Q: The target is a CopC domain-containing protein from Hyphomicrobiales: MKIKTILLGGLTVLFSTFASLAHSPMKSTSPENEAMLDAEPEMLHLNFAKPARVLKVVMTHSTADASHETRVEIPTKDAVEEMHLTPEFMGEGTYKVEWRALGEDGHVIKGDFTFDVAG

The starting binder is an antibody Fv: VH: EVQLVQSGAEVKKPGESLKISCKGSGYIFTDFLIGWVRQMPGKGLEWMGIIYPRVLFARYSPSFQGQVTISADKSITTAYLQWSSLKASDTAMYYCARVRSTDDGPVYDLWGQGTLVTVSS VL: DIVMTQTPLSSPVTLGQPASISCRSSQSLTEPGFAPSLSWLQQRPGQPPRLLIYEATNRASGVPDRFSGSGAGTDFTLKISRVEAEDVGVYYCMQTHEDPHTFGGGTKVEIK

This is the structural model for those sequences.
């Protein structure tokens, strides 16, 4: 009988969790990645680990039958640690938000997150 | 009127130091990055690295990390490429280029005239 | 590192005829909703590089409309619809998708 499973799995999970958080240029988002929402969010919140100059944000809304891309308006060209965005949300479906920014070191950094809105 | 003007050609011996310059004019220097590119005689283009003058942070190609120093002086809108000890294999044309960060990525939109460096004993 | 492979190495062309230059990247330069970070540069004999096309398809200021870029993913093409004497030189593709920024090996366009 192999009984070392749960405790070894717990230790492995701790390593994976710590490694997952170590290098992200994005500290957090709202909605959180893979969030399941009952209603449209009030806004998108990008919270960067360090100040970044947001270059582009694209939101894709998908349903069973269709998808639609929206280029989200960026309110400032300044480097910021956080940014609030107010795109027009399109009701129930799956949203993917893709972003690019210029980091303090002149690197273009990029990422994405998703959330679902139920009817 | 928008231009990058590089320092003149250099003839050096192995082991000597060298600092070549790239002066930007006609634009807001700290709104752009400056990249450095090597072209060995009869060869193609090789990326050496890039500097963000607003924060004076430089990044290097792995092939050039530790071989050269990229720097800038934003008060005179000038970027620099520097060797502490030249080798004969450093004989090449060196270009600086202005790099515009667009919403779809960096673009090398303006190039200096080049600085020929000849290293021979 | 992203390897950029250009073909052909040399393109001798009769004046007034089209030329086509291919660039292939070792990994995709395309992301949904974003243009590829792929540029085309021209280097005339004895001159520095000059930007022709950025983001795969956009002509830089002052570039004649006989130059056009196309492609996505890993395959990109520069076309010259009617080659003129002033188009002689070496053409490079360049990716700025990730560090290190890398160039294709170059394609020499010459008049035969």
């Amino acid at each position: 009988m192999k009984i070392k499973t749960i405790l070894l799995g717990g230790l492995t999970v701790l390593f994976s969790t710590f490694a997952s958080l170590a290098h992200s240029p994005m500290k957090s988002t709202s909605p959180e990645n893979e969030a399941m929402l009952d209603a449209e969010p009030e806004m998108l919140h990008l919270n960067f680990a360090k100040p970044a100059r947001v270059l582009k944000v694209v939101m894709t809304h998908s349903t069973a039958d269709a998808s639609h891309e929206t280029r989200v308006e960026i309110p400032t060209k300044d480097a910021v640690e956080e940014m609030h965005l107010t795109p027009e949300f399109m009701g129930e479906g799956t949203y993917k938000v893709e972003w690019r920014a210029l980091g303090e070191d002149g690197h273009v950094i990029k990422g994405d997150f998703t959330f679902d809105v139920a009817g | 009127e928008v231009q990058l003007v590089q320092s003149g050609a250099e003839v050096k011996k192995p082991g000597e130091s060298l600092k070549i310059s790239c002066k930007g004019s006609g634009y807001i220097f700290t709104d752009f990055l400056i990249g450095w590119v090597r072209q060995m005689p009869g060869k193609g283009l090789e990326w050496m690295g890039i500097i963000y003058p607003r924060v004076l942070f430089a990044r290097y190609s792995p092939s050039f990390q530790g071989q050269v120093t990229i720097s800038a002086d934003k008060s005179i809108t000038t970027a620099y490429l520097q060797w502490s000890s030249l080798k004969a294999s450093d004989t090449a044309m060196y270009y600086c280029a202005r790099v515009r960060s667009t919403d779809d990525g960096p673009v090398y939109d303006l190039w200096g005239q080049g600085t020929l460096v000849t290293v021979s004993s | 590192d992203i390897v950029m492979t250009q073909t052909p190495l040399s393109s001798p062309v009769t004046l007034g005829q089209p030329a086509s230059i291919s660039c292939r990247s070792s990994q995709s330069l395309t992301e949904p909703g974003f243009a590829p970070s792929l540029s085309w540069l021209q280097q005339r004999p004895g001159q520095p590089p000059r930007l022709l096309i950025y983001e795969a398809t956009n002509r830089a200021s002052g570039v004649p409309d006989r130059f056009s870029g196309s492609g996505a993913g890993t395959d990109f093409t520069l076309k010259i619809s009617r080659v003129e004497a002033e188009d002689v030189g070496v053409y490079y593709c360049m990716q700025t998708h990730e560090d290190p920024h890398t160039f294709g090996g170059g394609t020499k366009v010459e008049i035969k």

Where do they meet?

A: Mostly on target strands carrying hydrophobic L55, V58, L102 and V108, basic K56, R71, R100 and K110, and acidic E69 and E98. A target loop adds E104 and D105. Binder residues take H: or L: for the heavy or light chain, target residues have no prefix, and numbering is sequential along each chain. All structures and outcomes here come from computation, not experiment.

Q: Should I expect H:Y52W with L:P32Y to boost binding?

A: No, expect a decline. H:Y52 lies against L102, E104, D105 and G106, while L:P32 only grazes E69 and E98. Neither larger replacement can be placed reliably, so crowding is only a guess.

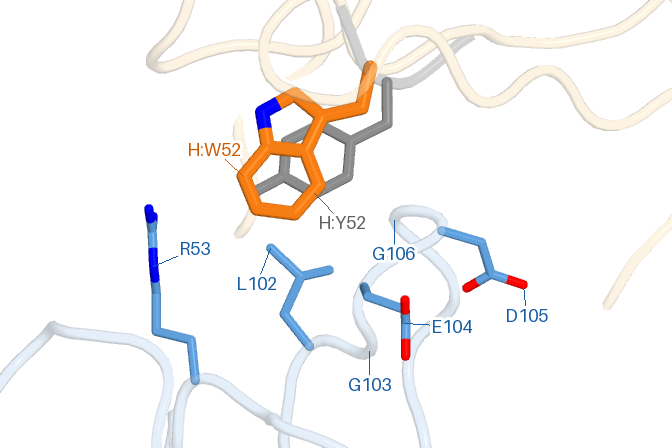
H:Y52W is shown near L102 and E104 to G106, with the old side chain gray, the new one orange and target residues blue. In every panel, a dashed line is a polar contact in that particular model; some don't hold up in repeat predictions, and the text doesn't count them.

Q: Suppose H:F57R and L:F34W are introduced. What happens to binding?

A: It probably weakens. H:F57 rests on D105, and L:F34 covers K56, V58, E98, W99 and R100. The candidate's pose is uncertain, so either mutation could be responsible.

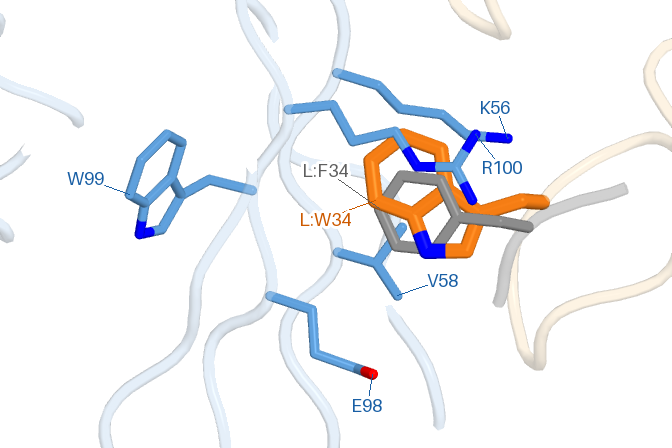
L:F34W is shown with target K56, V58, E98, W99 and R100.

Q: How do H:T102N and L:G33N change engagement with the target?

A: They strengthen predicted engagement, and both carry forward. L:N33 keeps glycine's backbone hydrogen bond to K56, and its side chain adds packing against V58 and a hydrogen bond to E98. Position H:102 just brushes L55 either way. The light-chain mutation therefore looks more influential, though neither is assessed alone.

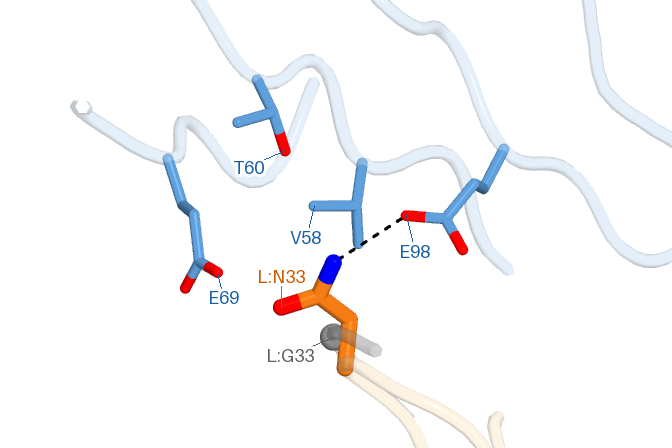
L:G33N is shown with target V58, T60, E69 and E98.

Q: Are H:V55T and H:F57L likely to make the binder stickier?

A: Yes, likely stickier, and both join the best design so far. H:V55 hardly reaches E104, whereas threonine, similar in size but bearing a hydroxyl, rests against it and hydrogen-bonds to its backbone. H:L57 touches both E104 and D105, where phenylalanine meets only D105, and H:R59 also settles against D105. Together they seem to fit the loop more closely.

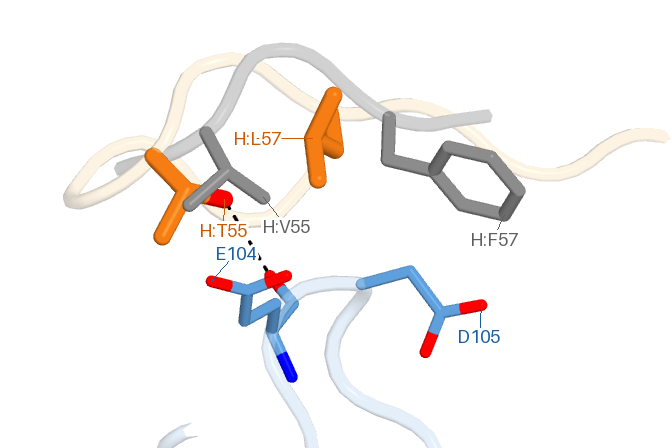
H:F57L and H:V55T are shown with target E104 and D105.

Q: Should I expect a boost from H:Y52A with H:G105L?

A: No, expect a steep decline. H:A52 keeps only D105 among the tyrosine's partners. H:L105 presses on R100, which glycine only skims, but H:D104 loses its backbone hydrogen bond there. The salt bridge from H:D103 to R71 and the hydrogen bond from H:R59 to H107 also go. Removing a ring while adding bulk elsewhere may unsettle the wider interface.

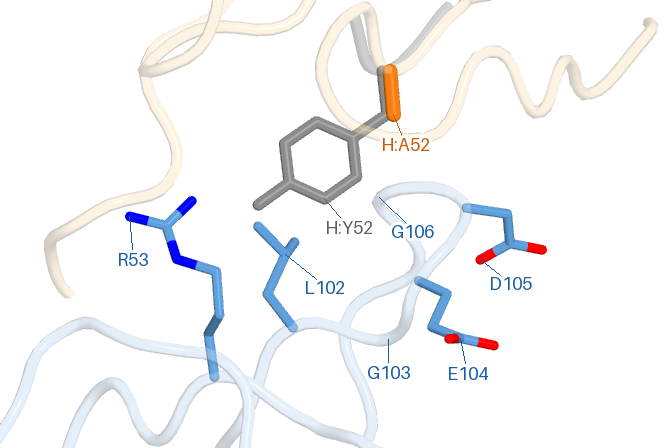
H:Y52A is shown with target R53 and L102 to G106.

Q: What happens to binding if L:E31Q and L:F34D go in?

A: It probably weakens. Neutral L:Q31 exchanges salt bridges to R100 and K110 for a hydrogen bond to K110. L:D34 takes over those bridges but gives up the ring's packing on K56, E98 and R100, and several heavy-chain contacts rearrange. Relocating the charge apparently cannot make up for the lost aromatic surface.

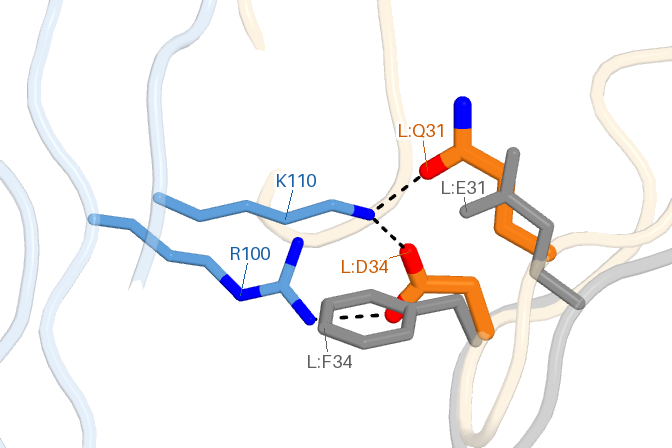
L:F34D and L:E31Q are shown with target R100 and K110, the old binder overlaid on the new pose.

Q: How do H:T55D and H:S101D change engagement?

A: They greatly weaken predicted engagement. H:T55 bonds to the backbone of E104, and H:S101 sits against L102. The candidate has no dependable pose, but one aspartate plausibly repels the acidic loop while the other brings charge against a hydrophobic surface.

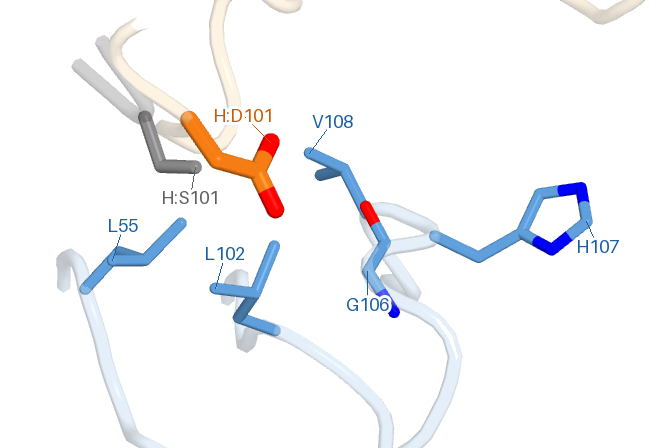
H:S101D is shown near target L55, L102 and V108, overlaid on the earlier design's pose.

Q: Is H:L33H with H:R59V likely to make the binder stickier?

A: No, likely far less sticky. H:L33 contacts G106, while H:R59 hydrogen-bonds to H107 and the backbone of D105 and G106. The new arrangement is unresolved. Valine's short, nonpolar side chain cannot supply those bonds, though the polar histidine may also contribute to the drop.

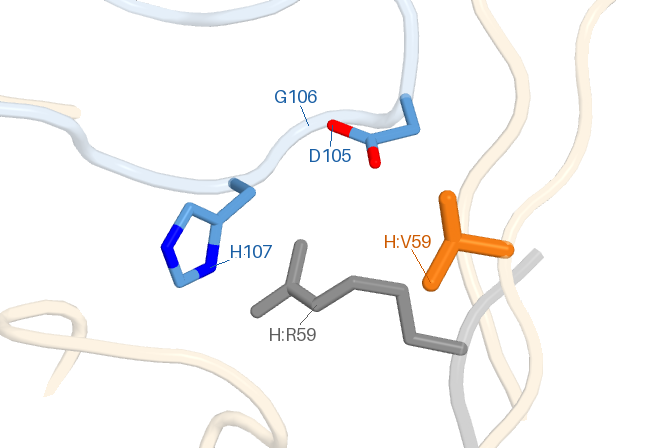
H:R59V is shown with target D105, G106 and H107.

Q: Should I expect H:L56S with L:N33H to boost binding?

A: No, expect essentially no change, and neither is kept. Position H:56 makes no lasting contact either way. L:H33 retains asparagine's contacts with K56, V58 and E98 and also reaches E69, with no evident benefit.

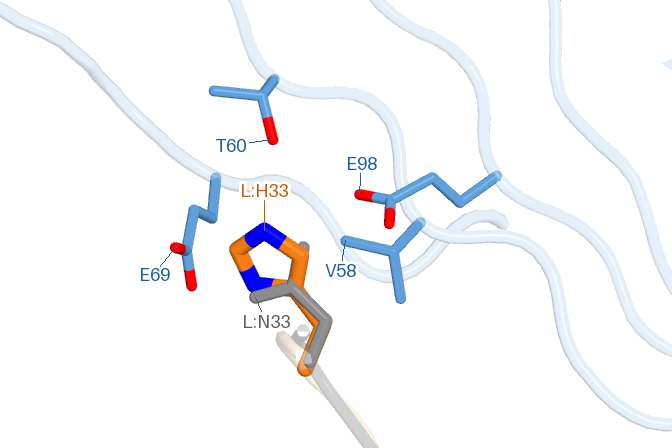
L:N33H is shown with target V58, T60, E69 and E98.

Q: Suppose H:S101I and H:P106L are introduced. What happens to binding?

A: It likely improves greatly, making this the best design so far. H:I101 spans L55 and L102, where serine meets only L102, and H:L106 replaces proline against V108. L:H97 gains a backbone hydrogen bond to K110, although H:R59 loses its bond to H107 and L:E31 its packing on K110. Fuller burial of the hydrophobic patch is a reasonable explanation, with the credit belonging to the pair.

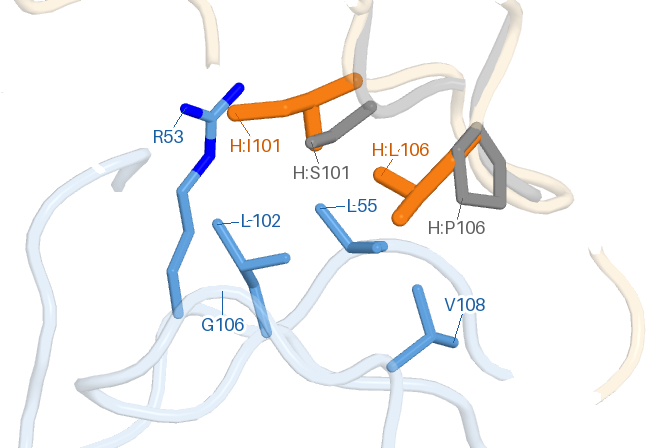
H:S101I and H:P106L are shown near target L55, L102 and V108.

Q: How do L:N33F and L:H97D change engagement?

A: They leave predicted engagement about the same, so neither carries forward. L:F33 keeps the K56 and V58 contacts but trades the hydrogen bond to E98 for packing on E69. L:D97 swaps hydrogen bonding to K110 for a salt bridge, and H:R59 regains its bond to H107. These exchanges may roughly cancel.

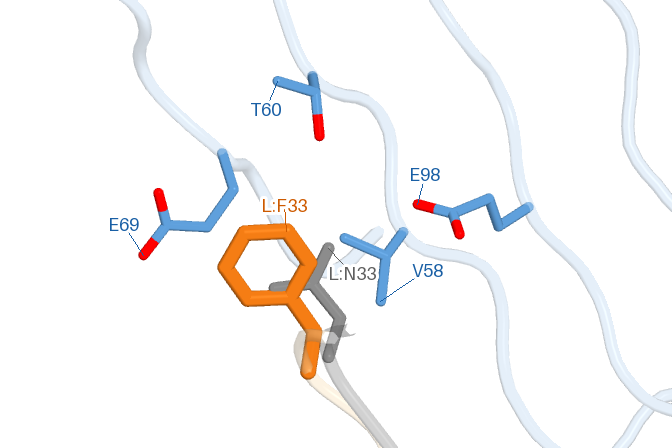
L:N33F is shown with target V58, T60, E69 and E98.

Q: Are H:I28T and L:N33H likely to make the binder stickier?

A: No, likely unchanged, and the best design so far stands. Neither residue at H:28 holds a stable target contact. L:H33 again adds packing and a hydrogen bond at E69, suggesting that reaching this residue offers little.

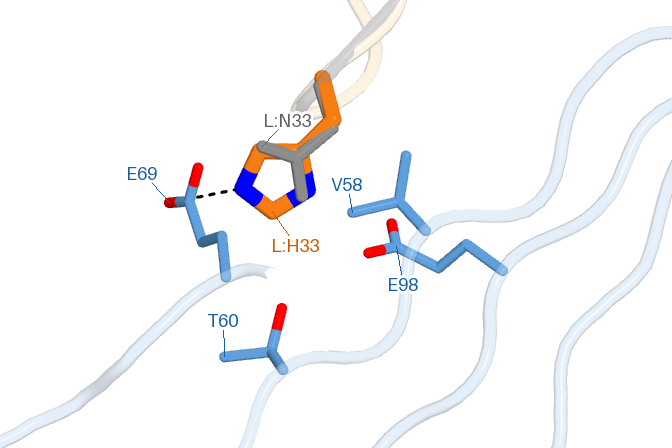
L:N33H appears beside target V58, T60, E69 and E98.

Q: Should I expect a boost from H:Y52T with H:D103W?

A: No, expect a large decline. H:T52 hydrogen-bonds to the backbone of D105 and G106 but forfeits tyrosine's packing there and on L102. H:W103 lies against K56 and R71 without aspartate's salt bridge to R71. Added contacts with H107 elsewhere apparently cannot replace the tyrosine ring and the charge.

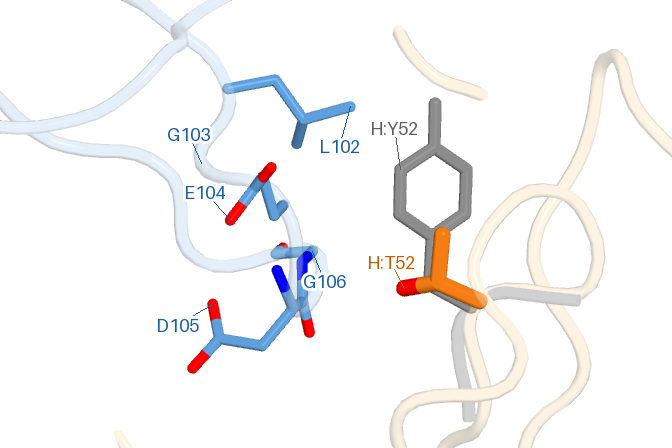
H:Y52T is shown with target L102 to G106.

Q: What happens to binding with H:N102M and L:E31D?

A: Probably little change at all, and neither is kept. H:M102, like asparagine, only grazes L55. L:D31 preserves the salt bridge to R100 and adds one to K110, so either acid seems acceptable there.

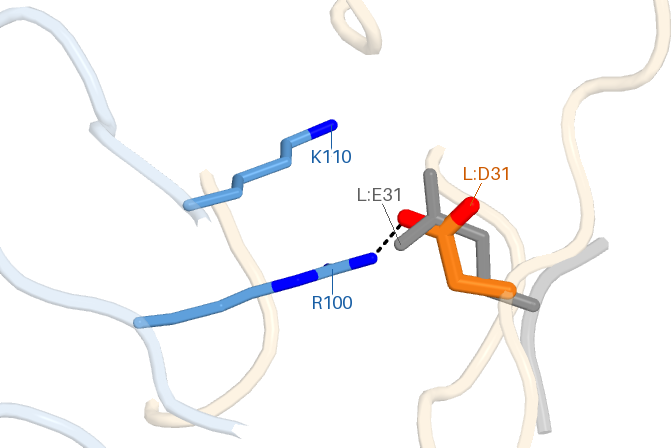
L:E31D is shown with target R100 and K110.

Q: How do H:L57R and L:F34D change engagement?

A: They weaken predicted engagement. H:R57 still touches D105 and replaces packing on E104 with a salt bridge. L:D34 pairs with K56, R100 and K110 but loses the ring's packing on K56, E98 and W99. Despite some heavy-chain gains, L:E31 loses its bridge to R100, L:N33 its V58 contact and L:H97 its backbone bond to K110. Charged groups pay a price for shedding water, which may explain why the new bridges fall short.

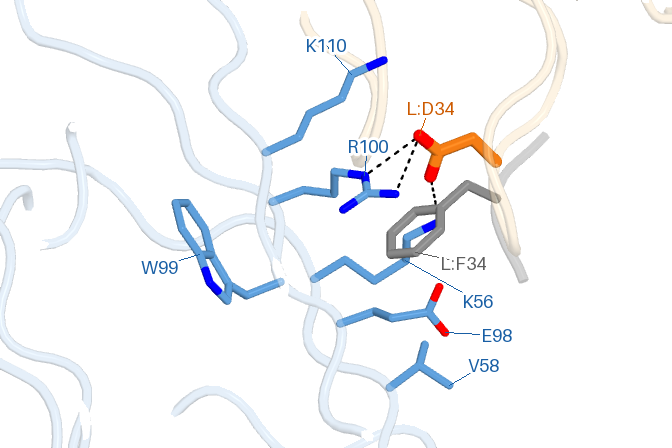
L:F34D is shown near target K56, E98, W99, R100 and K110.

Q: Which design ranks highest overall?

A: The one carrying H:V55T, H:F57L, H:S101I, H:T102N, H:P106L and L:G33N. Its interface is confidently modelled, and its predicted binding is far better than the starting binder's.

Its sequence is: VH: EVQLVQSGAEVKKPGESLKISCKGSGYIFTDFLIGWVRQMPGKGLEWMGIIYPRTLLARYSPSFQGQVTISADKSITTAYLQWSSLKASDTAMYYCARVRINDDGLVYDLWGQGTLVTVSS VL: DIVMTQTPLSSPVTLGQPASISCRSSQSLTEPNFAPSLSWLQQRPGQPPRLLIYEATNRASGVPDRFSGSGAGTDFTLKISRVEAEDVGVYYCMQTHEDPHTFGGGTKVEIK

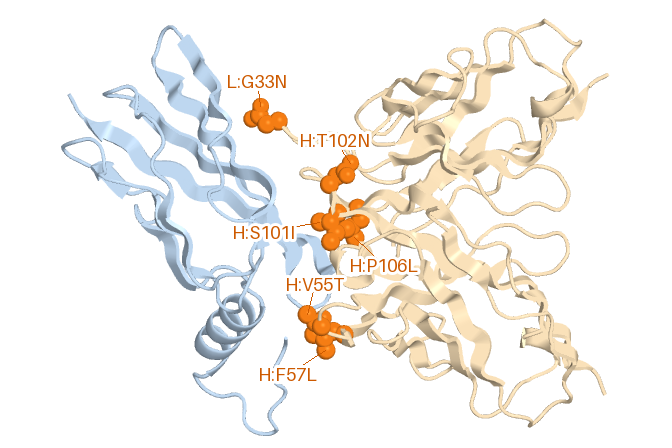
The whole complex is shown with the target pale blue, the binder pale orange and side chains that differ from the start as orange spheres.

Q: What does this target want from a binder?

A: The predictions favor hydrophobic side chains at H:101 and H:106 over L55, L102 and V108. Around the acidic loop, they favor tyrosine at H:52 and leucine at H:57 for packing, with H:T55 and H:R59 bonding to the target backbone. The basic residues suit acids at H:103, H:104 and L:31, alongside phenylalanine at L:34. At L:33, a side chain reaching V58 seems useful, with asparagine, histidine and phenylalanine faring similarly.

Since the mutations come in pairs, these preferences are inferences. The predictions argue against replacing H:Y52, H:R59 or L:F34, placing acids at H:55 and H:101, and giving up close packing for extra salt bridges.